# A nanobody against the aspartate carbamoyltransferase regulatory chain

The target is the allosteric domain protein of the aspartate carbamoyltransferase regulatory chain, and the binder is a 113-residue nanobody.

Target sequence: MLTVDEILNGVVIDHITAGTGLGLYHMMELEKLHDASVALLQNVRSQKSGKKDIIKIEGDVSKLNFDILGYLDPKITITVIENGHIVNKIRPKQPQRLVNVIKCTNPRCVTSIEEGCDHIFTLTPSGRYRCVYCEQEFRVKP

Starting nanobody: DVQLVESGGGLVQPGGSLRLSCAASESISNYLVMAWYRQGPGEQRELVAVISNNGEANYADSVKGRFTISRDNAKNMVYLLMSNLRPEDTAVYYCNRIYRGPWGQGTQVTVSS

Computed backbone of the complex, before any changes:
Amino acid sequence: MLTVDEILNGVVIDHITAGTGLGLYHMMELEKLHDASVALLQNVRSQKSGKKDIIKIEGDVSKLNFDILGYLDPKITITVIENGHIVNKIRPKQPQRLVNVIKCTNPRCVTSIEEGCDHIFTLTPSGRYRCVYCEQEFRVKP
Amino acid sequence: DVQLVESGGGLVQPGGSLRLSCAASESISNYLVMAWYRQGPGEQRELVAVISNNGEANYADSVKGRFTISRDNAKNMVYLLMSNLRPEDTAVYYCNRIYRGPWGQGTQVTVSS
Repeated sequence: MLTVDEILNGVVIDHITAGTGLGLYHMMELEKLHDASVALLQNVRSQKSGKKDIIKIEGDVSKLNFDILGYLDPKITITVIENGHIVNKIRPKQPQRLVNVIKCTNPRCVTSIEEGCDHIFTLTPSGRYRCVYCEQEFRVKP
Repeated sequence: DVQLVESGGGLVQPGGSLRLSCAASESISNYLVMAWYRQGPGEQRELVAVISNNGEANYADSVKGRFTISRDNAKNMVYLLMSNLRPEDTAVYYCNRIYRGPWGQGTQVTVSS
């Protein structure tokens, strides 16, 4: 079994869809966390899904924006660890509104025609995101 | 650094209630978690309650069902509503974001028998 040092103070981003952890690492800009140690574990065994990716972060995570996780992968959990103990488990919520996080791909949308338009989406009850201009819906996908 | 000011402590009889407040000097909306800790006489500081930025709360077993943590991101405030207080709840109470110092002065809660 692959082993990595336990987190004393930081977070474990767990239940990441296998194969998507590296993309998440880059989208969260984790390579720029110079005061923290970051480990990416790919394709590890999961009882729930057979396999998963995991990101472990030792250090100060207070400046990271975790809201994007709720958009990208609703199964992700964040385990917060202090002094070697789990103090919270958080399931990131999908943001109600996305601005320039994803792009509308409808060629008839004003955002596809005009330069400088913001790409704005709102969360629907079904968990999909709807473009505010053309109302085309997109599924949550990394 | 953020400055955190705790208030609302005092002397209370067993079974009583208190509401602690924590005022932050900057926006707390981006902090993943905020927490209350306590330190009793001669004891190490212990985690009492945590609340995430999306409102999910967790409590130490010793206070579960009696304490309620909340946060008001618009006012930069964190609260701890303490009910059915017991003498063992006597401590200096601190708020902080998880894993970061520095600590504030705290607010003393004394539950007299």

The target's site spans strand residues Asn9 to Val11, Val80 to Glu82 and Ile86 to Ile90, the loops Asp60 to Leu64 and Arg91 to Lys93, and helical Phe66 and Asp67. Numbering is sequential along each chain and follows no antibody scheme.

All structures and outcomes here are computed, and none has been checked by experiment. Each step mutates the template, the best nanobody so far, and is compared with it.

## The binder's CDR loops across the site

Y31L+N53D changes CDR1 Tyr31, which grazes target Ser62, and CDR2 Asn53, which has no steady contact. In which direction does the pair push predicted binding? Downward. No reliable pose emerges, and such sparse original contacts do not explain why.

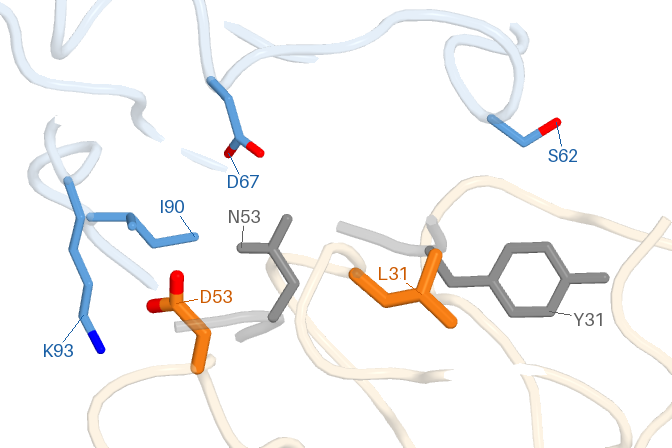
Y31L+N53D near target Ser62, Asp67, Ile90 and Lys93, with old side chains gray, new ones orange and target residues blue. Each close-up shows one of several predicted models, with close polar atoms joined by dashes; the text follows the consensus of the predictions, so the two can differ.

I98N replaces CDR3 Ile98, which packs on target Glu82. Is it predicted to enhance affinity, reduce it or be neutral? To reduce it. The model cannot place this variant confidently, perhaps because a small polar amide is a poor substitute for nonpolar packing.

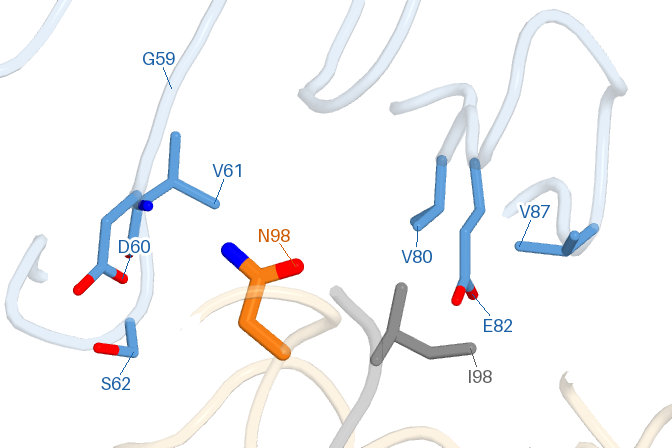
I98N near target Val80, Glu82 and Val87.

L32D+Y99F alters CDR1 Leu32, nestled against target Phe66, Ile78 and Ile90, and CDR3 Tyr99, resting on target Asn9. Should we expect the binder to improve? No, expect a decline. The pose becomes uncertain. Burying a charge in that hydrophobic patch is probably costly, though the loss of the tyrosine hydroxyl may also count.

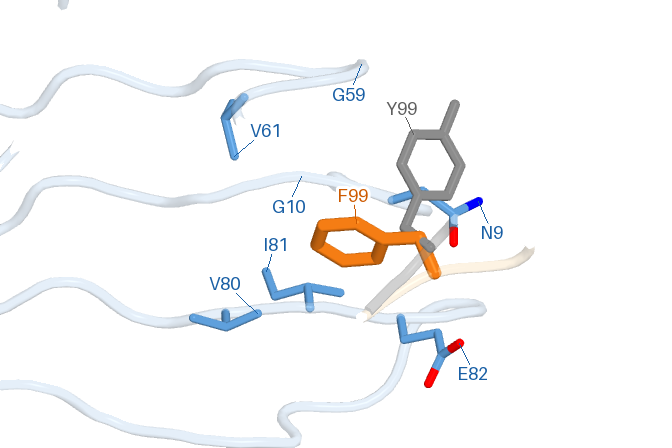
Y99F laid onto the template's pose, near target Asn9, Gly10 and Glu82.

## CDR2 along target Asn88 to Lys93

E56D+N58Y changes binder Glu56, hydrogen-bonded to the target's Arg91 backbone, and Asn58, hydrogen-bonded to target Asn88. Does it impair binding? Yes, binding is predicted to suffer. No dependable pose is found. Aspartate may fall short or tyrosine may crowd the strand, and the pair cannot separate these possibilities.

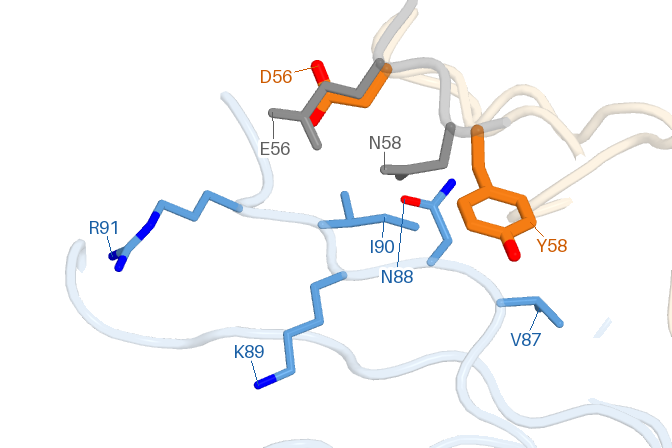
E56D+N58Y beside target Val87 to Arg91.

L32T+N54W takes Leu32 from its hydrophobic patch and replaces CDR2 Asn54, which hydrogen-bonds to target Lys93 and the Arg91 backbone. Is this a gain in affinity? No, predicted affinity falls. The binder's placement is unresolved. Threonine offers less nonpolar surface and tryptophan is far bulkier than asparagine, so either could be responsible.

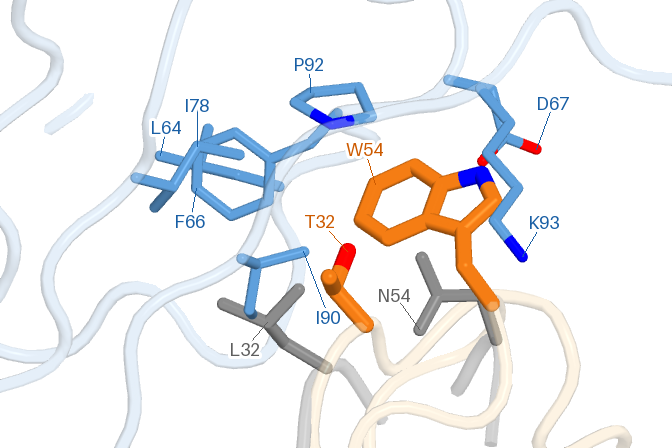
L32T+N54W near target Phe66, Ile78, Ile90 and Lys93.

E56L removes the Glu56 carboxylate that bonds to the target's Arg91 backbone. Which way does modelled binding move? Down. There is no trustworthy pose, plausibly because leucine's side chain cannot hydrogen-bond to the exposed backbone.

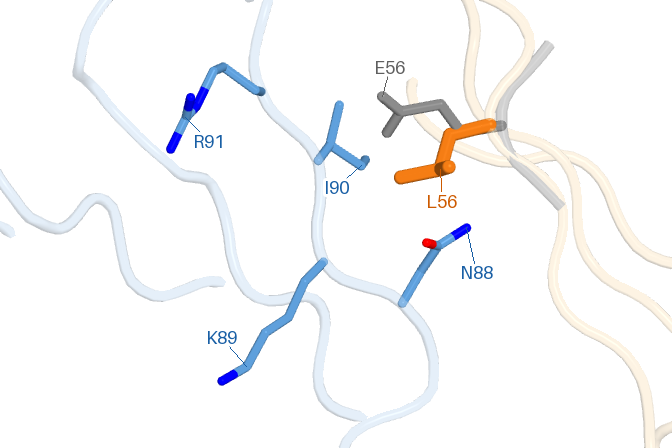
E56L beside target Asn88 to Arg91.

E56N puts a short amide in place of that same Arg91-bonded glutamate. Is it affinity-enhancing, affinity-reducing or affinity-neutral? Roughly neutral, by prediction. Asn56 bonds to target Asn88 and the Lys89 backbone instead of Arg91. Binder Leu32, Arg97 and Tyr99 gain packing, while Asn58 loses its bond to target Asn88 and Arg100 its packing on target Asp60. These trades seem to cancel, and the starting design remains the template.

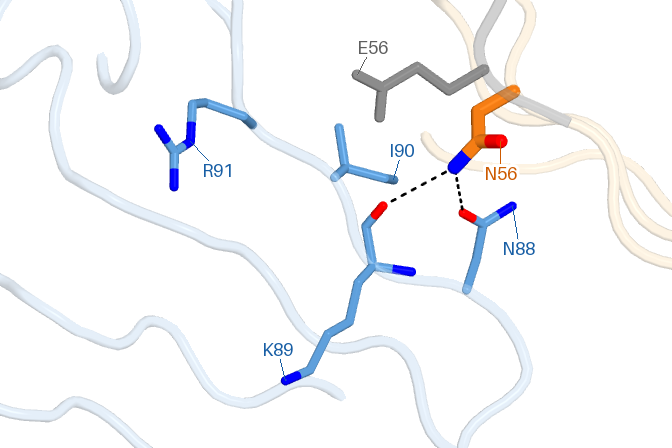
E56N beside target Asn88 to Arg91.

## CDR3 at target Asn9

Y99L swaps the Tyr99 ring, which lies on target Asn9, for an aliphatic side chain. Should we expect an improvement? No, expect no meaningful change. Leu99 packs on target Asn9, Gly10 and Glu82, while binder Arg100 stops packing on target Asp60. The ring appears dispensable in this setting, but the mutation is not kept.

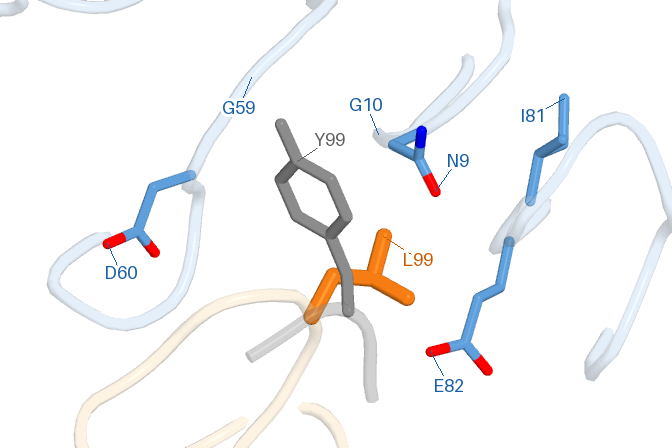
Y99L near target Asn9, Gly10 and Glu82.

## CDR2 across target Val87 to Lys93

E56Q turns Glu56, bonded to the target's Arg91 backbone, into an amide of equal length. Does it impair binding? No, it improves predicted binding and enters the template. Gln56 keeps the Arg91 bond, packs on target Ile90 and bonds through its own backbone to target Asn88, although the Asn58 bond to Asn88 and the Arg100 packing on Asp60 are lost. Set against aspartate, leucine and asparagine, glutamine suggests that this position favors a long, polar, uncharged side chain.

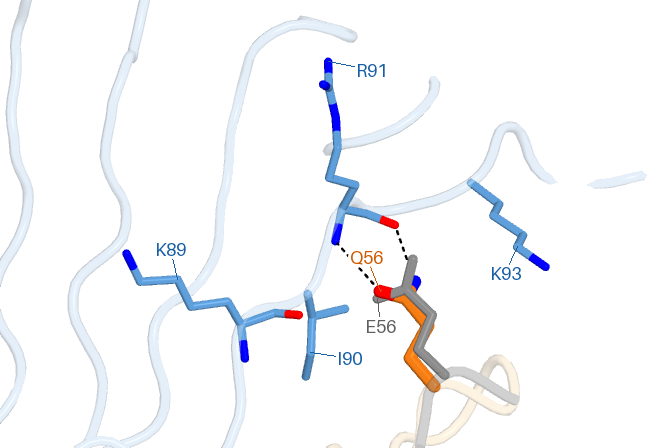
E56Q beside target Lys89, Ile90, Arg91 and Lys93.

N58I replaces binder Asn58, which now hydrogen-bonds to the target's Val87 backbone. Is it a gain-of-affinity substitution? No, it sharply reduces predicted affinity. No convincing pose remains, probably because isoleucine cannot supply the amide's bond to the strand.

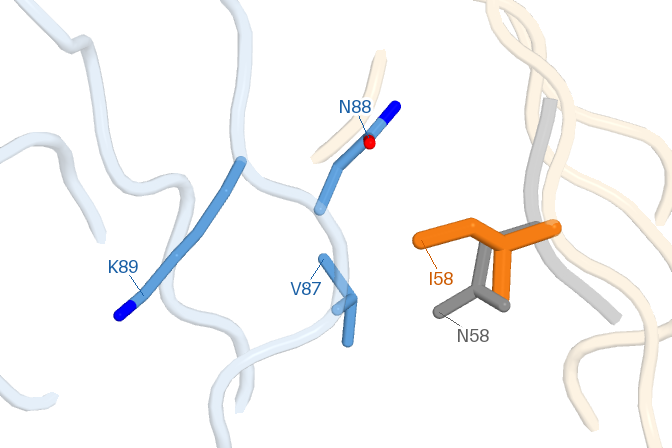
N58I beside target Val87, Asn88 and Lys89.

S52L enlarges binder Ser52, which packs on target Ile90. In which direction does it push computed binding? Steeply downward. The model finds no settled pose. Leucine might seem a natural partner for isoleucine, but there is probably too little room.

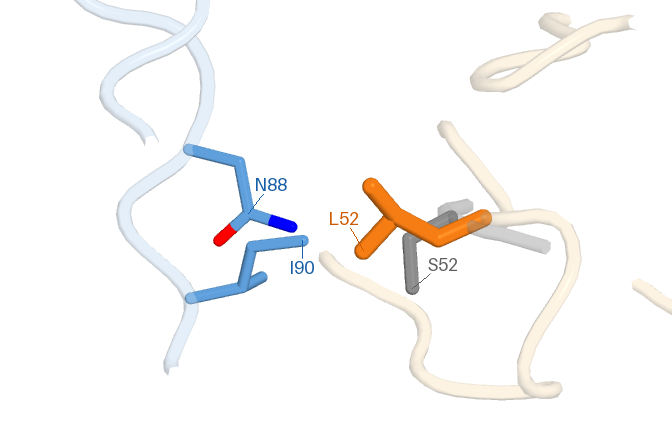
S52L near target Asn88 and Ile90.

N53S+N54Q changes binder Asn53, now hydrogen-bonded to target Asp67, and Asn54, which bonds to the target's Arg91 backbone and packs on Lys93. How should its predicted effect be classed? As affinity-enhancing, and both mutations join the template. Ser53 only brushes Asp67, while Gln54 packs on target Pro92 and Lys93 and bonds to the Lys93 backbone. Binder Tyr99 gains packing on target Val61, and binder Arg97 approaches the like-charged target Lys63. Glutamine's reach may help, but this step alone cannot assign credit.

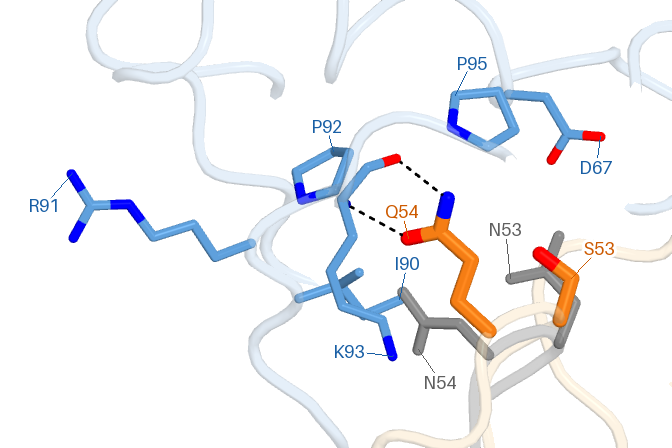
N53S+N54Q near target Asp67 and Ile90 to Lys93.

V50A+S52T trims binder Val50, which packs on target Asn88, and adds a methyl to Ser52, against target Ile90. Should we expect the binder to improve? No, expect a large decline. The pose is unreliable. Crowding at position 52 would fit the leucine result, though alanine's lost packing could contribute.

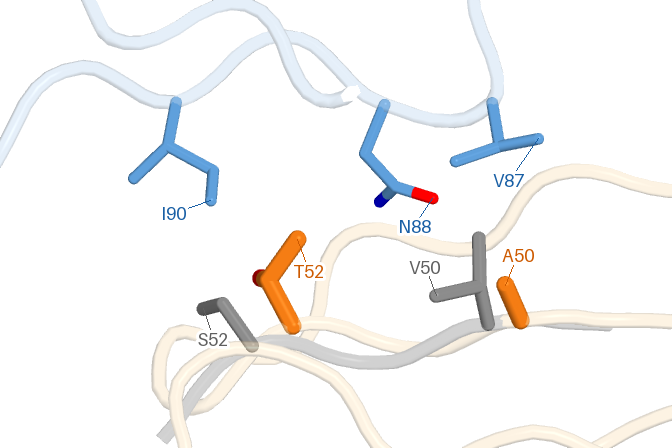
V50A+S52T near target Val87, Asn88 and Ile90.

Q54N shortens binder Gln54, which lies along target Pro92 and Lys93, while keeping Ser53. Does it impair binding? Yes, severely, in the model. Asn54 returns to the Arg91 backbone and gives up the Pro92 and Lys93 contacts. This isolates position 54 and suggests that glutamine's extra methylene drove the gain from N53S+N54Q.

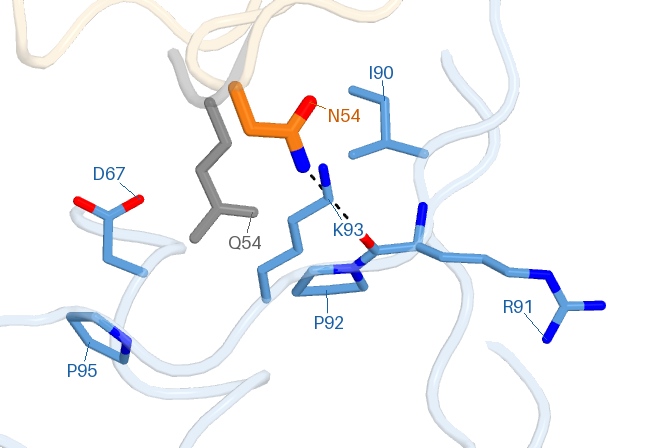
Q54N near target Arg91, Pro92 and Lys93.

V50S gives a hydroxyl to position 50, where valine packs on target Asn88. Is it a gain-of-affinity substitution? Yes, predicted affinity improves, and Ser50 enters the template. It packs on target Val87 and hydrogen-bonds to that residue's backbone and to Asn88. Binder Leu32 gains a backbone bond with target Ser62 and shifts from Ile78 to Val80, binder Tyr99 reaches target Asp60, and binder Arg97 and Ile98 lose packing. The hydroxyl probably satisfies polar groups that neither valine nor alanine can.

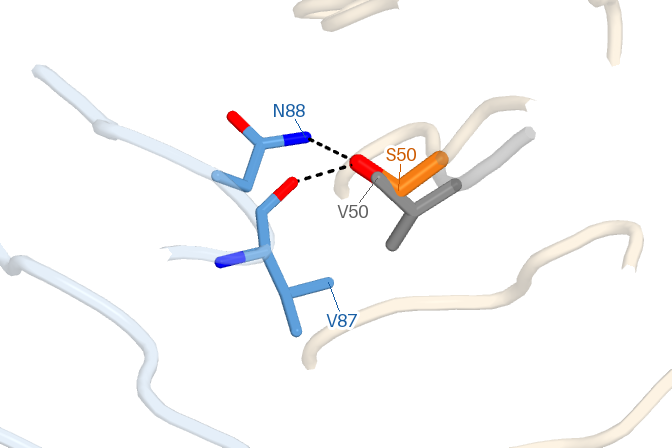
V50S beside target Val87 and Asn88.

## Around target Asp60 and Ile90

I98M+R100E alters CDR3 Ile98, now only skimming target Val80, Glu82 and Val87, and Arg100, salt-bridged to target Asp60. Which way does it push predicted binding? Nowhere much, and the template stands. Met98 packs on those same residues, while Glu100 has no stable partner. Binder Glu26 loses its salt bridge to target Lys63, and binder Leu32 and Tyr99 lose some packing. Methionine's fuller contact may offset these losses.

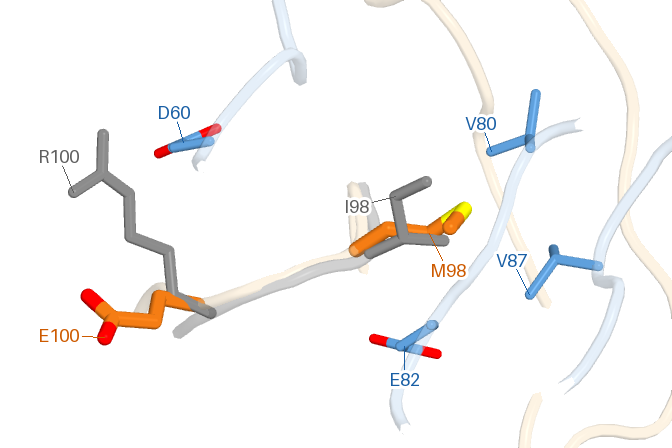
I98M+R100E near target Asp60, Val80, Glu82 and Val87.

S52I places a branched hydrophobic side chain where binder Ser52 meets target Ile90. Is the predicted effect enhancing, reducing or neutral? Strongly reducing. No credible pose is obtained, which again points to a tight space, as with leucine and threonine.

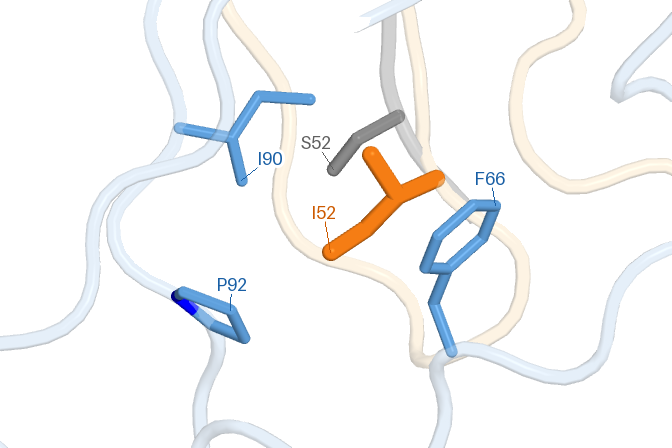
S52I near target Phe66, Ile90 and Pro92.

## What this target wants from a binder

The best design carries V50S+N53S+N54Q+E56Q, all in CDR2. It is predicted to bind far better than the start, with moderate confidence in the modelled interface.

Final nanobody: DVQLVESGGGLVQPGGSLRLSCAASESISNYLVMAWYRQGPGEQRELVASISSQGQANYADSVKGRFTISRDNAKNMVYLLMSNLRPEDTAVYYCNRIYRGPWGQGTQVTVSS

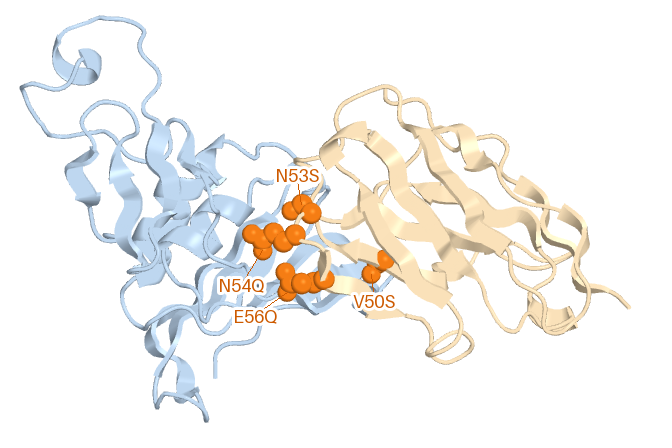
The final complex, with the target pale blue, the binder pale orange and side chains that differ from the start as orange spheres.

The predictions favor uncharged, polar CDR2 side chains along target Val87 to Lys93, many of them bonding to its backbone. Binder position 50 suits serine, position 58 asparagine, and positions 54 and 56 the reach of glutamine. Position 52 appears to need a side chain as small as serine. Ser53 is carried along without evidence of its own benefit.

Around this core, the models favor keeping binder Leu32 on target Phe66, Val80 and Ile90, and a nonpolar residue at position 98. Framework Tyr37 and Leu47 contact target Glu82 and Val87 but were never varied. Tyr99 spreads from target Asn9 to Glu82, although leucine served about as well in the starting design. Binder Glu26 and Arg100 form salt bridges with target Lys63 and Asp60, which seem expendable, at least alongside Met98.

The predictions argue against bulk at binder position 52, shortening Gln54, aliphatic side chains at 56 or 58, and asparagine at 98. Polar replacements for Leu32 also look unfavorable, though they were tried only in pairs.